Nanobody substitutions at the surface of a retroviral-like aspartic protease

The target was a retroviral-like aspartic protease from Bacteroidales, possibly a single domain of the full protein. The binder was a nanobody of 122 residues.

Target sequence: MEYPIHHTISKVGLPLIVTSDSPKLCFLVDTGATHNLLFSFVYEHLKDSFTAYREKNFVMGIDGEKKETMQIETELSFGGQNSSALFSVIDSDRAVAQIQSETGIQIHGILGIPFLIDNKWILDFSNLKIKSA

Starting nanobody: QVQLQESGGGLVQAGGSLRLSCAASGTDVSRSFVGWYRQAPGKEREFVATITPGGGTNYADSVKGRFTISRDNAKNTVYLQMNSLKPEDTAVYYCAVNKINFDRPIGGPFYWGQGTQVTVSS

Modelled complex:
Amino acid sequence: MEYPIHHTISKVGLPLIVTSDSPKLCFLVDTGATHNLLFSFVYEHLKDSFTAYREKNFVMGIDGEKKETMQIETELSFGGQNSSALFSVIDSDRAVAQIQSETGIQIHGILGIPFLIDNKWILDFSNLKIKSA
Amino acid sequence: QVQLQESGGGLVQAGGSLRLSCAASGTDVSRSFVGWYRQAPGKEREFVATITPGGGTNYADSVKGRFTISRDNAKNTVYLQMNSLKPEDTAVYYCAVNKINFDRPIGGPFYWGQGTQVTVSS
């Protein structure tokens, strides 16, 4: 797979990739993210449409408090190649809102280091492409 | 069919306040990106504030601390509270909706209201 990112780099300064199949989902590829993230508005609209969906709770300890965070696992297609990924569902943040308000580009989630490692993706900023074998 | 109706504009003295309303139909504001934009004569339309489906907010630097975007899901209405108004805030204010888009996440259409005039006198 080779996926050009020069257009989204020029528009918003970020490497964005869109799934090849419907529903078309736009992901920020973020080497600073230790988890794959799906924004809650995406989950709420598409939960019955995911082909490989599961829900599990996990507990995070914060100074004597624990919080549950929803996770899903689903299959995504990039460049015609299917990949399974585990996502934590979170609310979208200010940066996503700013990008949408300025450009109309809707970021639906973030692909983090676990996805990049599992799928052996190469971020080629020299040629402005995302590559895999 | 998405329709947006702005209201609450008018003439106000510098330092005053106004509250703009954007009543929406044909879309659910709690499931949309909704924003306020403004255009002064001879200038390009500029971003003012936005609220995401998840409730996250963002503001232009020129209005931070003075303007607040909010929404009332029961009335399907988005508000812009404008405080400490300055003459440079004078513009036509537009409400815009960008629906959640799973067909063209890059480049989907905005739906615009007709605008409401805000005039701030010195």

The site included the target's helical residues F41, V42, H45, L46, R94, A97, Q100 and S101, its strand residues V18 and C26, and loops around K24 and Q106. Numbering is sequential along each chain and follows no antibody convention. Every structure and outcome here reflects a computational prediction of the interface, with nothing measured at the bench. Each mutant was made from, and compared with, the best design so far, called the parent.

1. The double mutant N98L, D103R was expected to be a weaker binder than the starting design. In CDR3, N98 had hydrogen bonded to target Q100 and Q106, whereas leucine only rested against target G104. Residue 103 grazed target K24 in both forms. Losing the amide was a plausible cause, but the two substitutions were not separated.

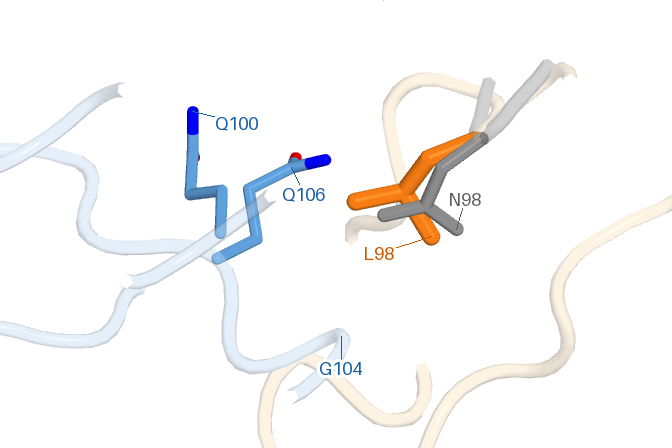
N98L, with the old side chain in gray, the new one in orange, and target Q100, G104 and Q106 in blue. These views use one predicted model apiece and draw its polar contacts as dashes; the discussion ignores those that don't recur across predictions.

2. With F102L, computed binding fell sharply. The CDR3 phenylalanine had sat among target P23, L25, V42, H45, L46 and H108, its backbone hydrogen bonded to that of target K24. The mutant could not be placed reliably. Leucine is also hydrophobic, so the size and flat shape of the ring probably mattered in this pocket.

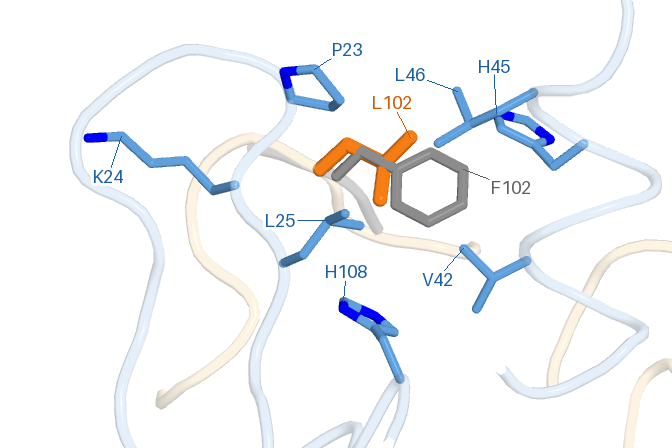
F102L among target P23, L25, V42, H45, L46 and H108.

3. N58S, in CDR2, left computed binding essentially unchanged, and the parent was kept. Asparagine had hydrogen bonded to target R94 and lain against target R94 and Q98, while the shorter serine only skimmed that helix. The asparagine's contacts apparently contributed little.

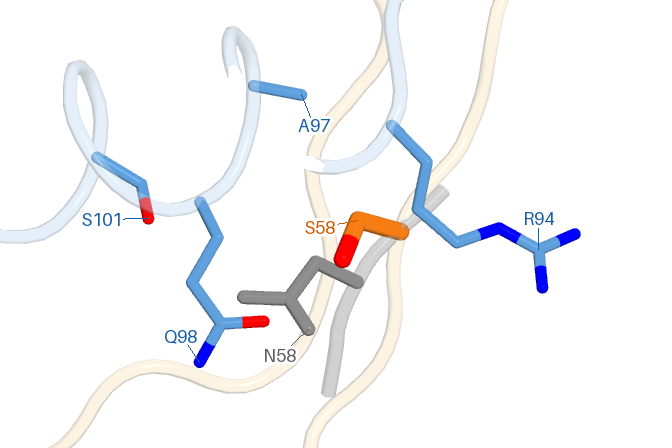
N58S beside target R94, A97 and Q98.

4. N98Q made the nanobody more likely to bind, by the model, and this mutant became the parent. Glutamine kept the hydrogen bonds to target Q100 and Q106, added one to the backbone of target G104, and packed against target G104 and Q106 instead of Q100. Its extra methylene presumably gave the amide a better reach. Elsewhere, binder N58 stopped packing against target R94.

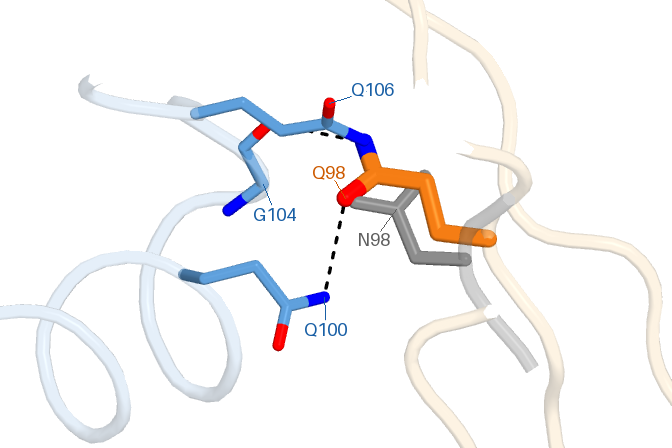
N98Q with target Q100, G104 and Q106.

5. Q98L was expected to give a much weaker binder. Glutamine had linked target Q100, G104 and Q106, and with leucine the model found no dependable binding mode. A hydrocarbon side chain cannot form hydrogen bonds, and it may have left these polar groups without partners.

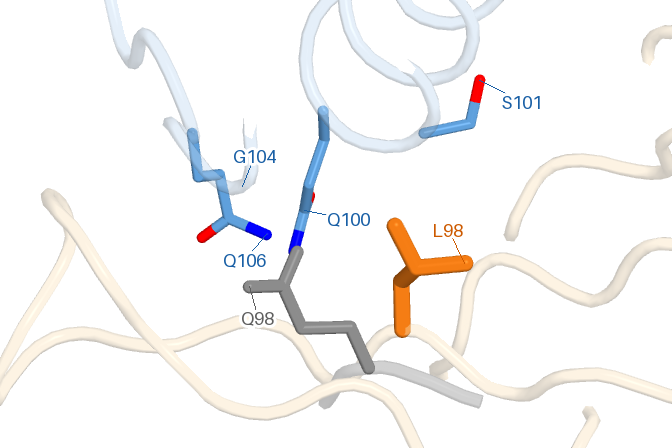
Q98L near target Q100, G104 and Q106.

6. The CDR1 mutant R31S was about as likely to bind as the parent, by the model, and was not carried forward. Arginine had lain against target H45 and hydrogen bonded to it, whereas serine scarcely reached it. That interaction therefore seemed dispensable.

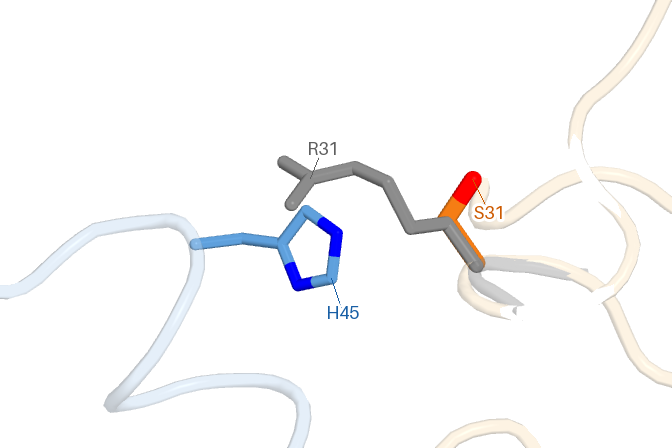
R31S next to target H45.

7. Computed binding went down with F102Y. Tyrosine preserved the backbone bond to target K24 and most of the ring's packing, gaining a hydrogen bond to target H45 but losing contact with target V42. The largely nonpolar pocket may have accommodated the hydroxyl poorly, at a cost the new bond did not repay.

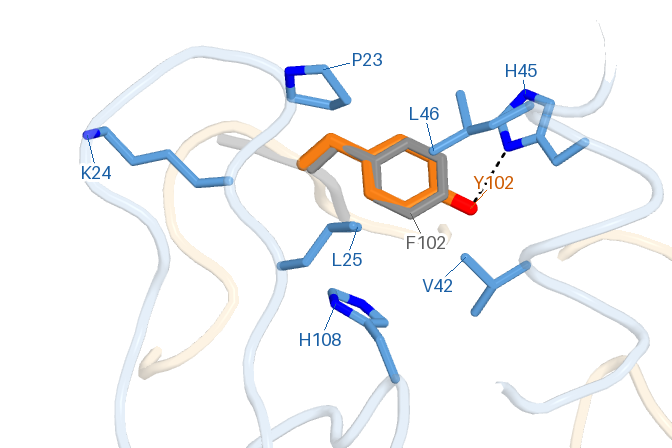
F102Y among target P23, K24, L25, V42, H45, L46 and H108.

8. I100P, in CDR3, lowered computed binding. Proline touched target F41 and H45 as isoleucine had, but other contacts shifted. Binder F33 and Q98 lost their packing against target Q106, and binder T52 left target A97. Meanwhile, binder Y37 gained packing with target S101, and binder N58 and Y59 gained contacts with target R94. Proline restricts the backbone and may have altered how the loop sat.

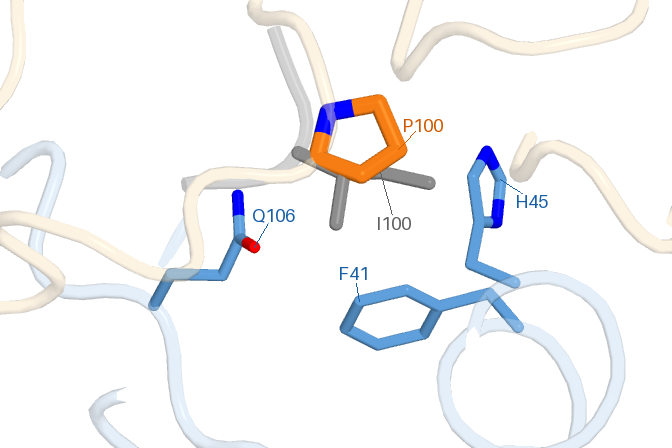
I100P with target F41, H45 and Q106.

9. By the model, F110G was far less likely to bind. The ring, late in CDR3, had covered target G104, and glycine made no lasting contact. Binder Q98 also lost its packing against target G104 and its hydrogen bond to target Q106, while binder T52 left target A97. This suggested that F110 supported neighboring contacts as well as making its own.

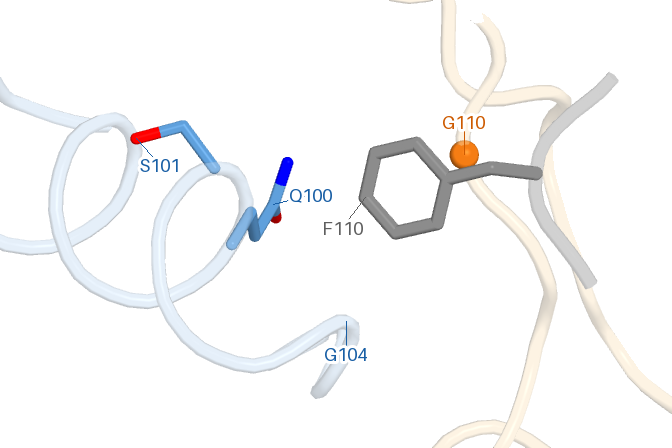
F110G near target Q100, S101 and G104.

10. Together, I100R and F102R caused a large drop in computed binding. Isoleucine had lain across target F41 and H45, with phenylalanine in the adjoining pocket, and the mutant yielded no credible complex. Charged side chains probably suited this hydrophobic patch poorly, although the share of each substitution was unknown.

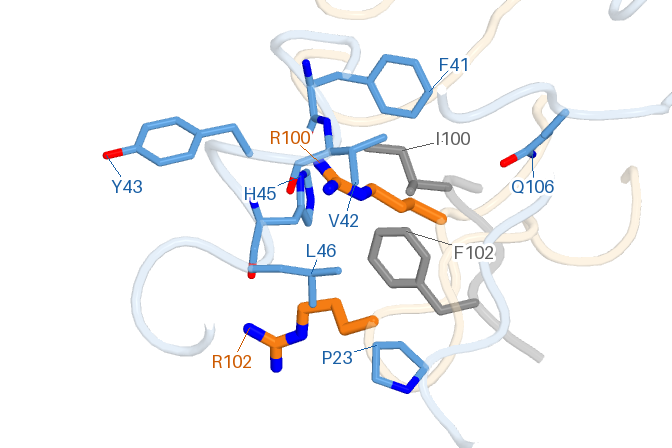
I100R and F102R, laid onto the parent's pose, with target P23, F41, V42, H45 and L46.

11. The combination of Q98L and F102V was expected to bind far more weakly, and its position on the target was uncertain. It removed both the amide that bonded to target Q100, G104 and Q106 and the ring that filled the pocket. Q98L had been very damaging alone, so the effect of valine could not be judged separately.

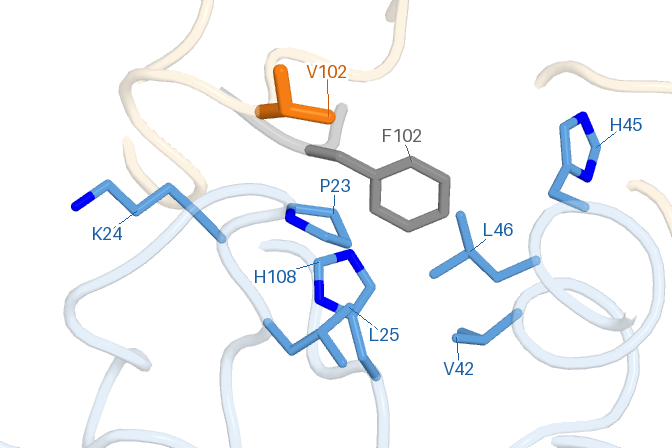
F102V, laid onto the parent's pose, among target P23, L25, V42, H45, L46 and H108.

12. With N58F and R104E, computed binding went up, and both substitutions passed into the new parent. N58 had by now only brushed the target, whereas phenylalanine packed against target D93, R94 and A97. Target R94 also gained a hydrogen bond from the backbone of binder Y59 and a salt bridge with binder D61. Binder Y37 gained packing with target S101, and binder T52 lost its contact with target A97. The broad ring may have helped seat this edge of the interface. Residue 104, in CDR3, had no persistent target contact in either form, but reversing its charge could have acted indirectly, so neither substitution could be credited alone.

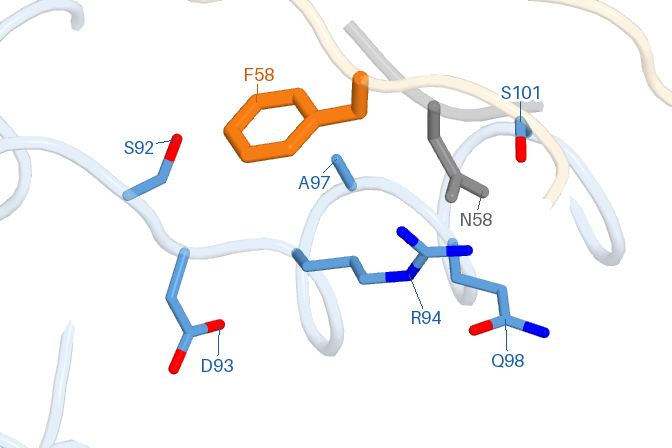
N58F beside target D93, R94 and A97.

13. F33T, in CDR1, made binding much less likely, by the model. Phenylalanine had spanned target F41, Q100 and Q106, and no convincing complex emerged with threonine. The small, polar side chain presumably could not bridge these separate parts of the site.

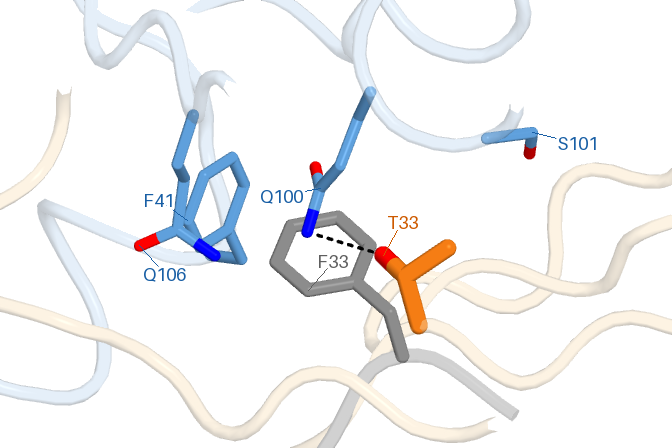
F33T with target F41, Q100 and Q106.

14. Q98L, now made in the parent carrying F58 and E104, again reduced computed binding steeply. Without the amide that bonded to target Q100, G104 and Q106, the nanobody had no well-defined placement. The added contacts around target R94 evidently could not compensate.

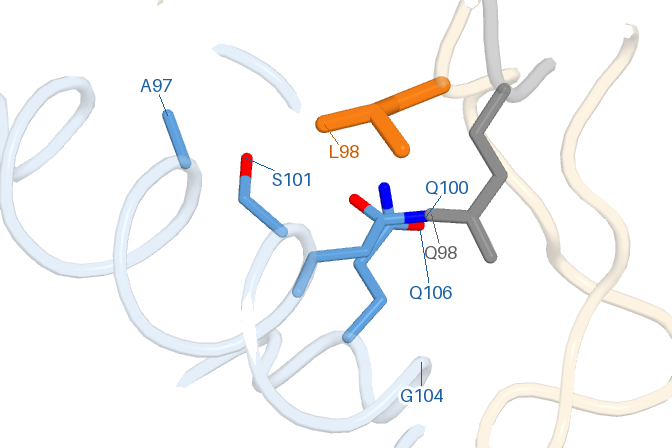
Q98L near target A97, Q100, S101, G104 and Q106.

15. Q98S was expected to be a far weaker binder. Serine hydrogen bonded to and packed against target Q100, but did not reach target G104 or Q106. Binder R31, F47 and Y59 lost contacts with target H45, S101 and R94, respectively, although the backbone of binder N101 gained a bond to target H108. Polarity without sufficient length seemed inadequate here.

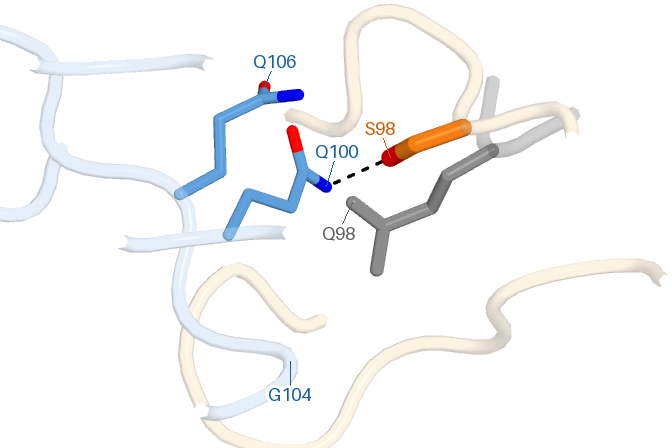
Q98S with target Q100, G104 and Q106.

16. Pairing the reversion F58N with Q98L sent computed binding far down. Leucine touched only target G104, and asparagine made just glancing contact with target R94 and Q98. Binder Y59 and D61 lost their bonds to target R94, and binder R31 its packing with target H45, while the backbone of binder N101 gained a bond to target H108. Both regions lost contacts, but Q98L alone could have explained a drop this large.

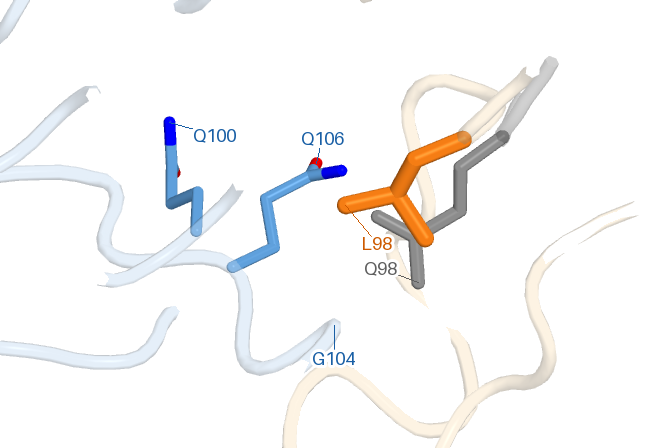
Q98L beside target Q100, G104 and Q106.

The best design overall was mutant 12, which carried N58F, N98Q and R104E. It was expected to be a much stronger binder than the starting nanobody, and its interface was predicted with confidence.

Final sequence: QVQLQESGGGLVQAGGSLRLSCAASGTDVSRSFVGWYRQAPGKEREFVATITPGGGTFYADSVKGRFTISRDNAKNTVYLQMNSLKPEDTAVYYCAVQKINFDEPIGGPFYWGQGTQVTVSS

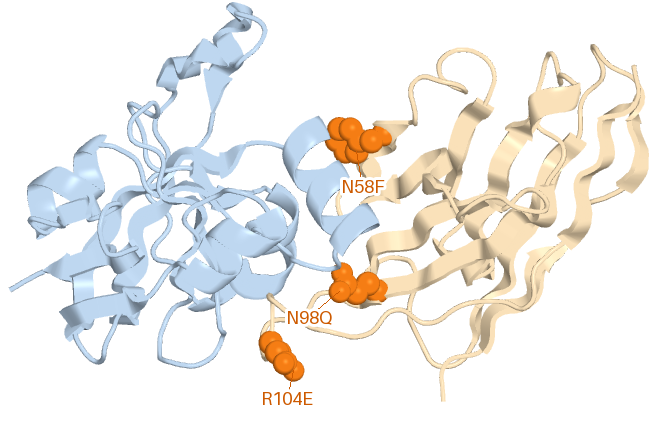
The final complex, with the target in pale blue, the binder in pale orange, and the side chains changed by N58F, N98Q and R104E as orange spheres.

For this target, the predictions favored aromatic packing around a well-placed polar side chain. Binder position 98 did best with glutamine, whose amide reached target Q100, G104 and Q106. Binder position 102 did best with phenylalanine in the pocket around target L25, V42 and L46. Binder F33, spanning target F41, Q100 and Q106, and binder F110, over target G104, also appeared to carry the interface, although each was compared with only one small replacement. Isoleucine was preferred to proline at binder position 100. F58 beside target R94 was favored in combination with binder E104, whereas binder position 31 tolerated serine. The changes to avoid, by the model, were leucine or serine at 98, leucine or tyrosine at 102, small residues at 33 or 110, and paired arginines against the hydrophobic patch.